Designing a minibinder against a Hymenobacter plasmid stabilization protein

Target, a plasmid stabilization protein from Hymenobacter: MAKITFTLGARDDLHQLHEYLTQTSPAYAERLLDKIISRVDALHQFPQMGWTLPEAPGDQLLRELLEGSYRIIYEVLPNDRILILKIHHTSRPLPDLSQL

Starting binder: MSLDEIIEDAFNQLLKIARSISGGKSKEELKKEVKEFIEAYEKVKKKLEKAGKKKDSKEAYKEFKKHLDLILSIARAKQKRIQ

Co-folded model of the target and the binder:
Amino acid sequence: MAKITFTLGARDDLHQLHEYLTQTSPAYAERLLDKIISRVDALHQFPQMGWTLPEAPGDQLLRELLEGSYRIIYEVLPNDRILILKIHHTSRPLPDLSQL
Amino acid sequence: MSLDEIIEDAFNQLLKIARSISGGKSKEELKKEVKEFIEAYEKVKKKLEKAGKKKDSKEAYKEFKKHLDLILSIARAKQKRIQ
């Protein structure tokens, strides 16, 4: 079963998202983050379920999952490892993925 | 165990709780798992708040506490939904 790790960047994305949304609705912020965690958990069984991202730099094979308006960008690594790299709102320009 | 490893373990346990819901555990079992998770990491938080009062570790524990509070917030939301 795949091991999932959130990078520091992904943890900071989740924190910033929670802080931003809590200003309007703490209940919605908490529910959304719970849904994101549940979506990520599906990767234990289906690590390749996300769409491939052709804009990934170099030889990186990045994938994405959607939860509502949020993109969960991740990478499948050797030895059943999954690295969660970025949580990103679909209405925003995608950041430079080479920095992940 | 480093601070980063503690947070990684906390996220992994939060994912295991999400899997328990999809795996068909009873509502009572899920309530117990979430309660135990919250209690365990509230204790870790208190220990780190004490350690973070030391001059040489204050900034590291502040960043760690930020992520731990997030994880506990998600767990409390899950606890409410199981009710």
């Amino acid at each position: 079963m795949a091991k999932i790790t959130f990078t520091l960047g992904a943890r900071d994305d989740l924190h910033q998202l929670h802080e931003y949304l809590t200003q309007t609705s703490p209940a919605y912020a908490e529910r959304l983050l719970d849904k994101i965690i549940s979506r990520v958990d599906a990767l234990h069984q289906f690590p390749q379920m996300g769409w491939t991202l052709p804009e990934a730099p170099g030889d990186q094979l990045l994938r994405e999952l959607l939860e509502g308006s949020y993109r969960i960008i991740y990478e499948v690594l050797p030895n059943d490892r999954i690295l969660i790299l970025k949580i990103h709102h679909t209405s925003r320009p995608l950041p430079d993925l080479s920095q992940l | 165990m480093s601070l980063d490893e503690i947070i990684e373990d906390a996220f992994n346990q939060l994912l295991k709780i999400a899997r328990s819901i999809s795996g068909g555990k009873s509502k009572e079992e899920l309530k117990k798992e979430v309660k135990e998770f919250i209690e365990a990491y509230e204790k870790v938080k208190k220990k780190l708040e004490k350690a973070g009062k030391k001059k040489d570790s204050k900034e590291a524990y502040k960043e760690f506490k930020k992520h731990l509070d997030l994880i506990l917030s998600i767990a409390r939301a899950k606890q409410k939904r199981i009710q």

All structures and effects on binding here are computed, not measured, and reflect how a structure prediction model judges the interface.

1. Is the binder variant Leu15→His/Ala77→Thr worth synthesizing for tighter binding? No, it is predicted to bind far worse than the starting design, our template. Leu15, on the binder's first helix, lies against the target's Ile4, Ile37, Val40, Asp41 and His44, while Ala77, on the third, meets target Glu30. The variant cannot be placed reliably. Polar histidine may suit that largely oily patch poorly, though threonine could also contribute.

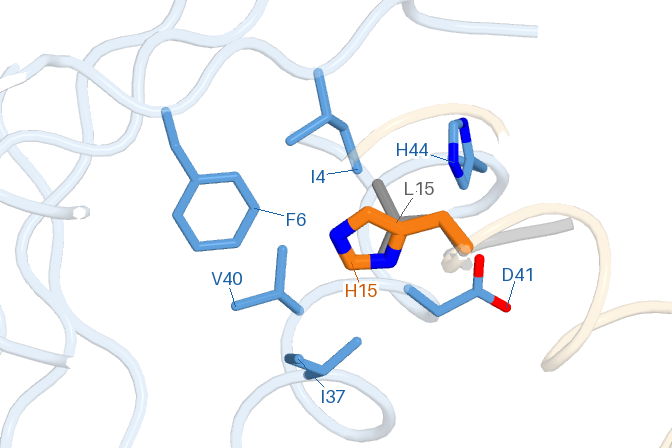
Leu15→His beside target Ile4, Ile37, Val40, Asp41 and His44, with the old side chain gray, the new one orange and target residues blue. Here and below, any dashes link polar atoms that lie close in one sampled model; the text counts only contacts that most of the models share.

2. What is the expected effect of Phe11→Ala/Glu63→Gly/Ile74→Glu? Much weaker binding, with no dependable pose. Alanine removes a ring resting on the target's Phe6, Arg11, Leu14 and Ile37, and glutamate puts charge where Ile74 meets target Leu33, Asp34 and Ile37. Any relief from removing Glu63, near the like-charged target Asp12, seems outweighed.

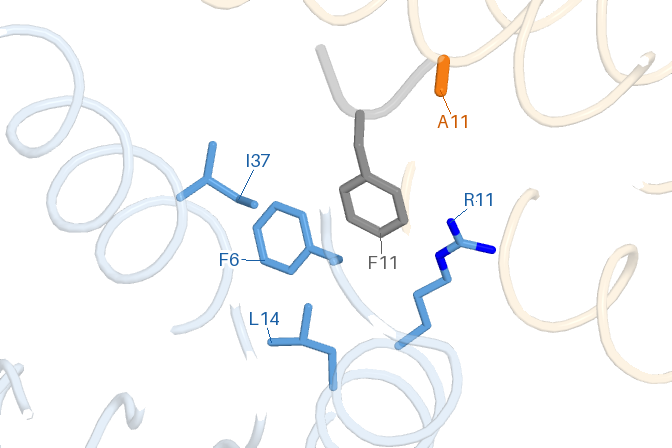
Phe11→Ala, overlaid on the template's pose, with target Phe6, Arg11, Leu14 and Ile37.

3. Is binding lower or higher after Leu15→Val/Ile74→Glu? Far lower, by prediction, and the placement is uncertain. Both original side chains touch the target's Ile37. Valine shortens one, and glutamate turns the other acidic beside target Asp34, so lost hydrophobic contact and repulsion are both plausible causes.

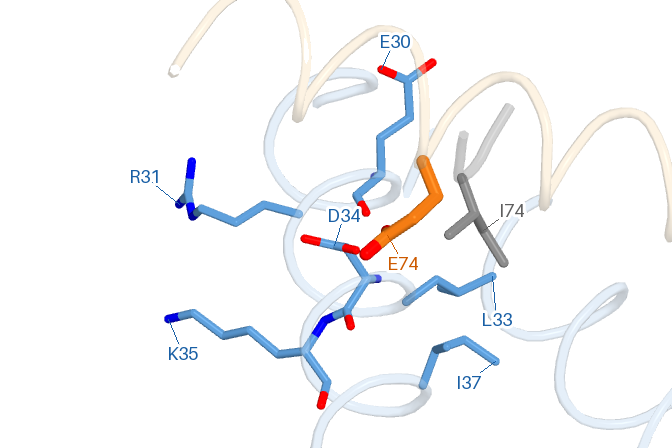
Ile74→Glu, overlaid on the template's pose, with target Glu30, Leu33, Asp34 and Ile37.

4. Would swapping the template for Asn12→Leu/His67→Tyr improve our hit? No, the predicted change is lateral, and the template stays. Tyrosine keeps contact with the target's Arg11 and reaches its His15, but gives up histidine's hydrogen bond to target Asp12, perhaps an even trade. Leu12 finds no lasting partner.

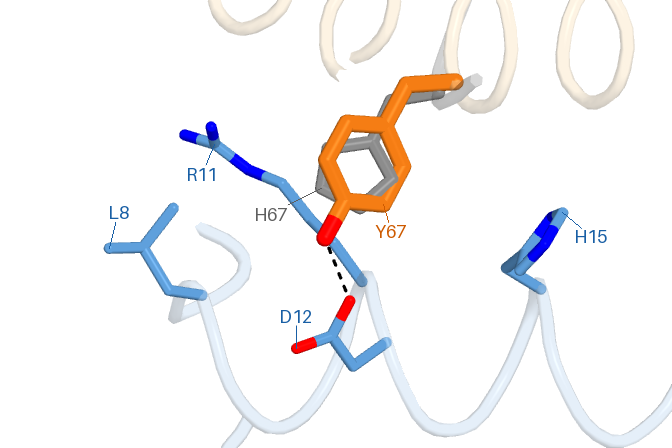
His67→Tyr with target Leu8, Arg11, Asp12 and His15.

5. Does Leu14→Phe/Leu15→Asp merit synthesis? No, its modelled binding is far worse, without a credible pose. Both leucines lean on the target's Ile37. Phenylalanine may crowd that spot, while aspartate brings negative charge to a mostly nonpolar patch bordered by target Asp41.

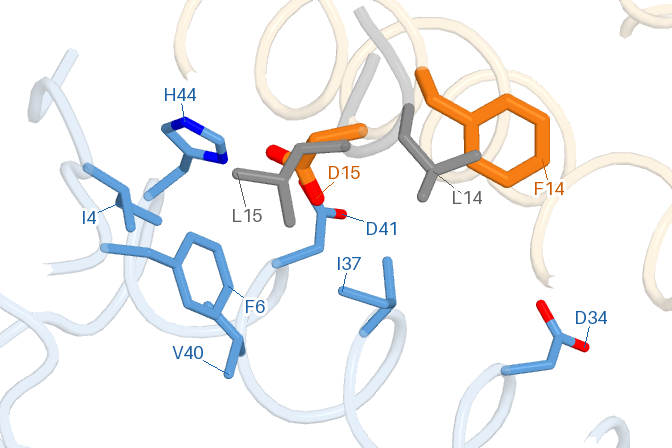
Leu14→Phe/Leu15→Asp, overlaid on the template's pose, with target Ile4, Ile37, Val40 and Asp41.

6. What should we expect from Asn12→Leu/Leu15→Met/Arg19→Gln? Essentially unchanged predicted binding, so we keep the template. The binder shifts: Leu12 now meets the target's Ile4, Phe6 and Ile37, and Met15 its Leu33 and Ile37. Position 19 leaves target Met1, Asp41 and His44 to hydrogen-bond with Ser38 and the Asp34 backbone. Binder Glu8 loses its bonds to target Lys3 and Thr5, so gains and losses may cancel.

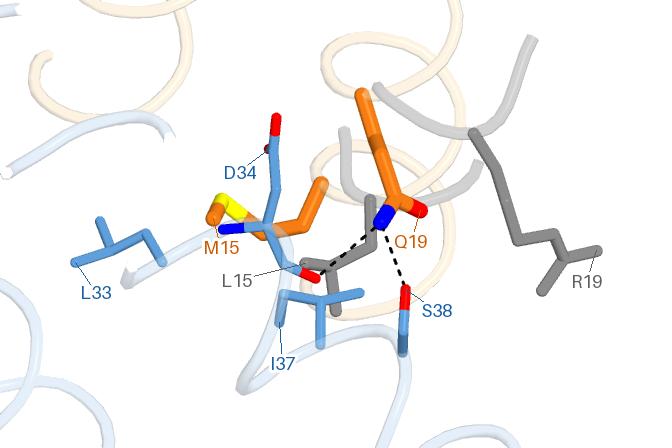
Leu15→Met/Arg19→Gln, with the old binder overlaid on the new pose, near target Leu33, Asp34, Ile37 and Ser38.

7. Does binding fall or rise with Glu8→Asn/Gly23→His? It is predicted to rise, and this design becomes the template. Glu8 forms a salt bridge with the target's Lys3 and a hydrogen bond with its Thr5. The shorter, neutral asparagine rests against Thr5 and bonds to the backbone of target Phe6, while binder Asn12 gains a bond to the target's Ile4 backbone. Gripping this strand may help, though His23, with no steady contact, might also steady its helix.

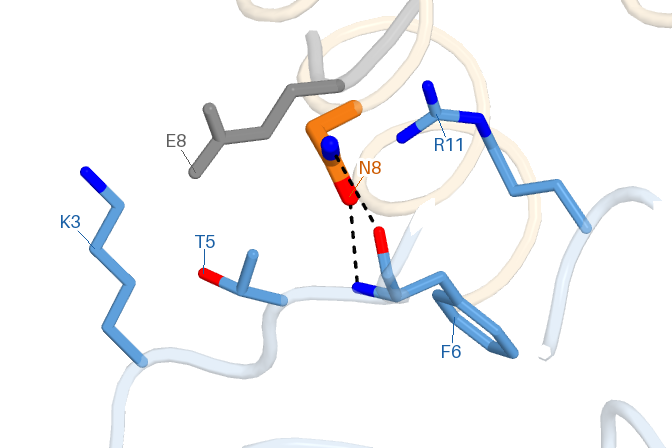
Glu8→Asn with target Lys3, Thr5, Phe6 and Arg11.

8. Would adopting Phe64→Ile/Leu70→Phe improve the hit? No, it is a large predicted setback. Phe70 keeps leucine's contacts with the target's Leu14, His15 and His18 and adds Leu33, but binder Phe11 loses target Ile37 and Leu15 loses target Asp41. The ring may be too bulky, or the mutation at 64, off the interface, may disturb the binder's fold.

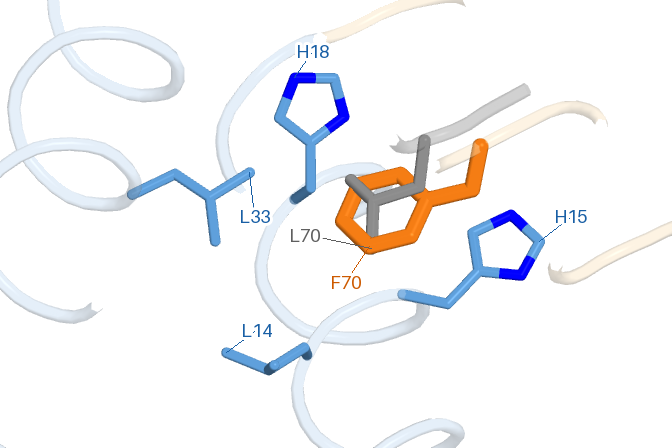
Leu70→Phe with target Leu14, His15, His18 and Leu33.

9. Is Gly24→Ala/Ile74→Leu worth making? Yes, tighter binding is predicted, and it is our new template. The pose shifts, with position 74 moving from the target's Leu33 to its Glu30. Binder Leu15 gains target Phe6, and Arg19 gains Ile37 and a salt bridge to Asp34, although Asn8 loses its backbone bond. Leucine's shape may favor this seating, but Ala24, in a loop without steady target contact, could share the credit.

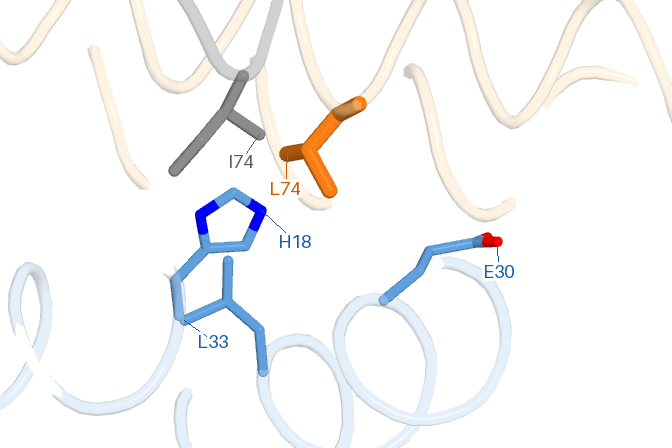
Ile74→Leu, with the old binder overlaid on the new pose, near target His18, Glu30 and Leu33.

10. How is Asn8→Asp/His23→Lys/Ser73→Ala expected to affect binding? It should weaken it greatly, and no trustworthy complex emerges. In the template, Asn8 touches the target's Thr5, His23 hydrogen-bonds to its Asp34, and Ser73 grazes its His18 and Thr22. Losing histidine's bond may matter, but these contacts single out no culprit.

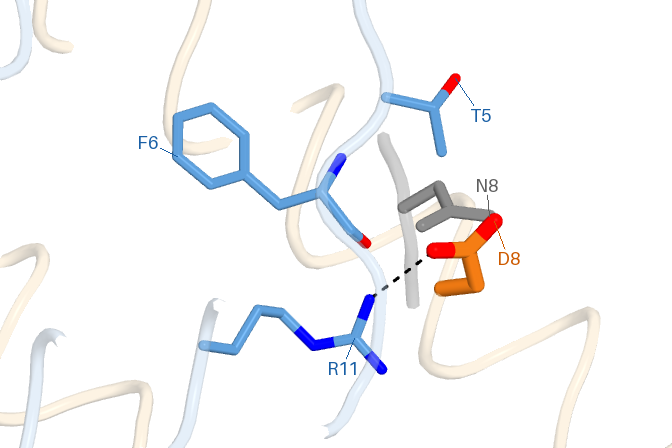
Asn8→Asp with target Thr5, Phe6 and Arg11.

11. Is binding lower or higher after Leu48→Met/Leu70→Met/Leu74→Ile? Much lower, according to the model. Met70 extends from the target's His18 to its His15 and Leu33, Ile74 adds His18 to Glu30, and position 48, on the second helix, stays off the interface. The added contacts do not explain the drop, although reversing the earlier mutation at 74 is a suspect.

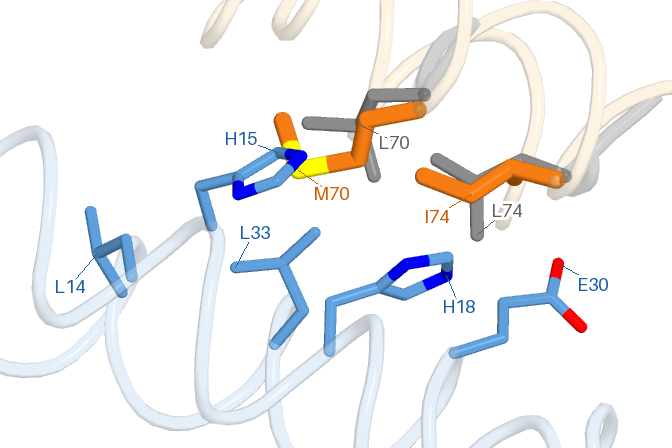
Leu70→Met/Leu74→Ile with target Leu14, His15, His18, Glu30 and Leu33.

12. Would Leu15→Ile/Leu74→Phe make a better hit than the template? No, predicted binding drops steeply and the docking becomes unreliable. Leu15 sits against the target's Phe6 and Ile37, and Leu74 against its Glu30. Both replacements remain hydrophobic, which suggests that shape matters: isoleucine branches near the backbone, and phenylalanine needs more room.

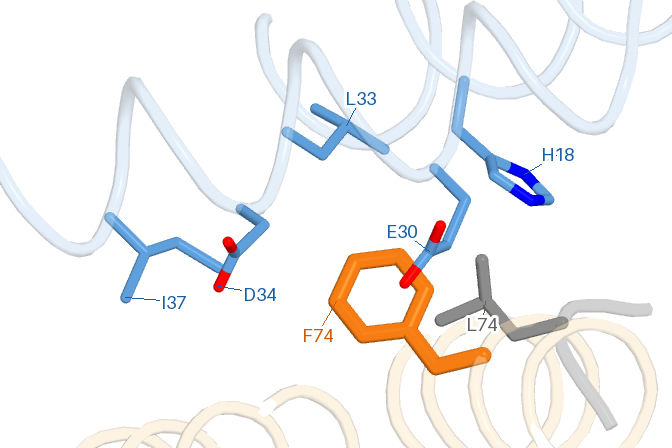
Leu74→Phe with target His18, Glu30, Leu33, Asp34 and Ile37.

13. Should we synthesize His67→Tyr/Lys78→Tyr? No, it is modelled as far worse, with no settled pose. His67 only brushes the target's His15, whereas Lys78 forms a salt bridge with its Glu30. Since Tyr67 was tolerated earlier, losing that charge pair is the likelier cause.

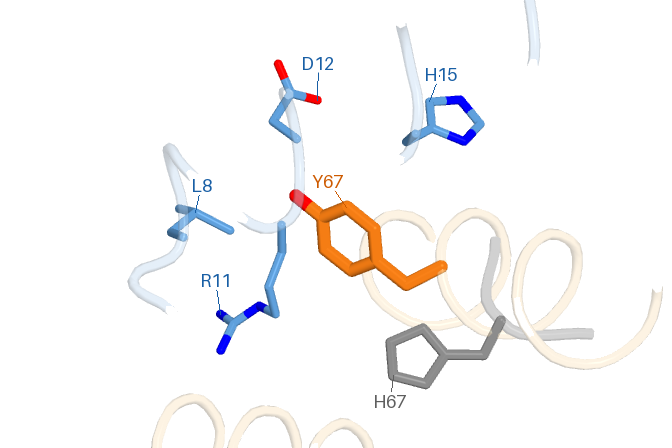
His67→Tyr with target Leu8, Arg11, Asp12 and His15.

14. What effect do we expect from Asn12→Val/His23→Gly/Lys66→Glu? A severe predicted loss of binding, again without a reliable complex. Glutamate replaces a salt bridge to the target's Asp12 with likely repulsion, and glycine removes the hydrogen bond to its Asp34. Asn12 only skims target Ile4 and Phe6, so its mutation may matter less.

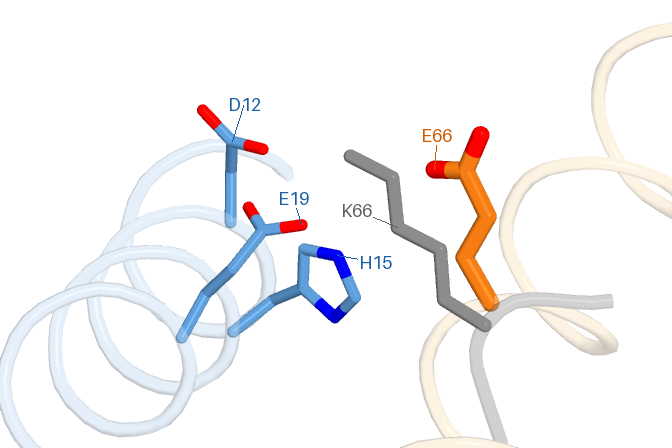
Lys66→Glu with target Asp12, His15 and Glu19.

15. Is binding weaker or stronger with Ala18→Ile/Glu59→Ala/His67→Tyr? Stronger, by prediction, and this becomes the template. Ala18 scarcely reaches the target's Leu33 and Ile37, while isoleucine settles against both, plausibly filling a hydrophobic gap. Tyr67 makes fuller contact with target His15, and position 59 has no steady partner. Binder Leu74 also gains target His18, and Ala77 gains Pro26. No one mutation can claim the benefit.

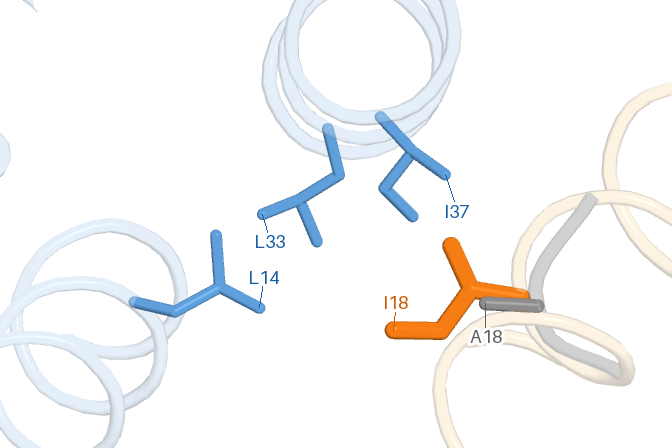
Ala18→Ile with target Leu14, Leu33 and Ile37.

16. Would switching to Leu70→Met/Leu72→Met improve our hit? No, predicted binding is about level, so the template stands. Met70 keeps the target's His15 and His18 and adds Leu33, while position 72 stays off the interface. Binder Ile18 loses that same Leu33 and Tyr67 loses target His15, so contact seems merely redistributed.

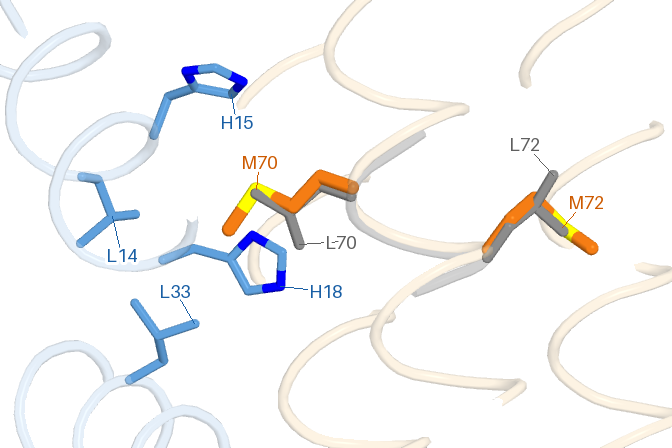
Leu70→Met/Leu72→Met with target Leu14, His15, His18 and Leu33.

17. Is Arg19→Lys/Lys66→Pro worth synthesizing? No, it is expected to bind far worse. Arg19 forms salt bridges with both Asp34 and Asp41 of the target, and lysine keeps only the one to Asp34. Lys66 has little target contact by now, but proline probably distorts the third helix, and binder Glu63 and Asn8 both lose target Arg11. Either mutation could be responsible.

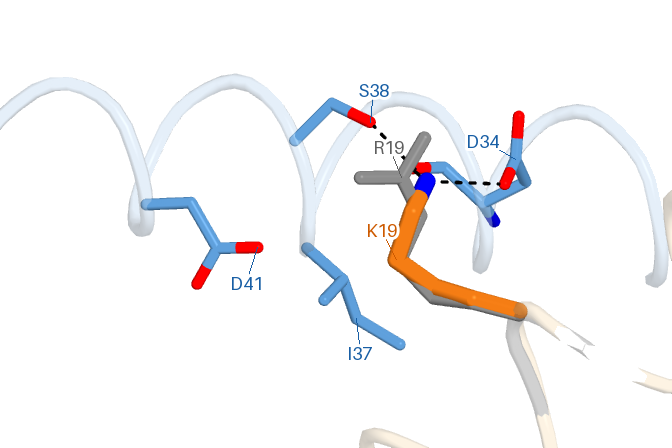
Arg19→Lys with target Asp34, Ile37, Ser38 and Asp41.

The best design overall is design 15, carrying Glu8→Asn/Ala18→Ile/Gly23→His/Gly24→Ala/Glu59→Ala/His67→Tyr/Ile74→Leu. Its interface is confidently modelled, and it is predicted to bind far better than the start.

Final binder: MSLDEIINDAFNQLLKIIRSISHAKSKEELKKEVKEFIEAYEKVKKKLEKAGKKKDSKAAYKEFKKYLDLILSLARAKQKRIQ

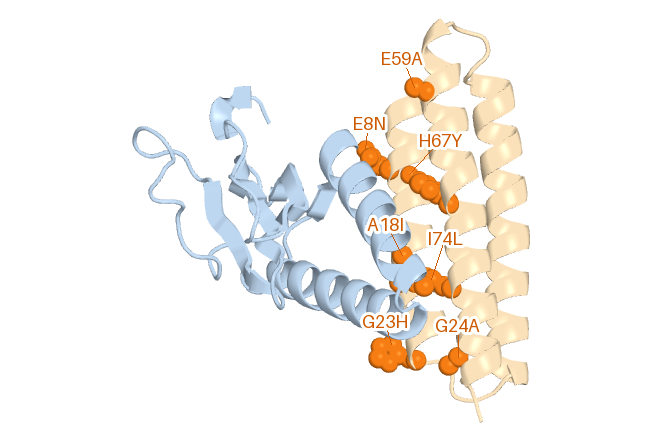
The whole final complex, with the target pale blue, the binder pale orange and side chains that differ from the start as orange spheres.

What does this target want from a binder? The predictions favor a hydrophobic center on the first helix: aromatic Phe11 against the target's Phe6, Arg11 and Leu14, Leu15 against its Phe6 and Ile37, and Ile18 against its Leu33 and Ile37. On the third helix, they favor Tyr67 at target His15, leucine or methionine at 70 beside target His15 and His18, and Leu74 at target His18, Glu30 and Leu33.

Around that center, they favor complementary polar groups. Binder Arg19 pairs with target Asp34 and Asp41, Lys78 and Arg81 with target Glu30, and Glu63 with target Arg11. Neutral Asn8 and His23 hydrogen-bond to target Arg11 and Asp34, respectively.

Because mutations came in groups, the warnings are inferences. The predictions argue against polar side chains, valine or isoleucine at binder position 15, shrinking Phe11, rings at 70 or 74, acids at 66 or 74, proline within the third helix, and removing the charge at 78.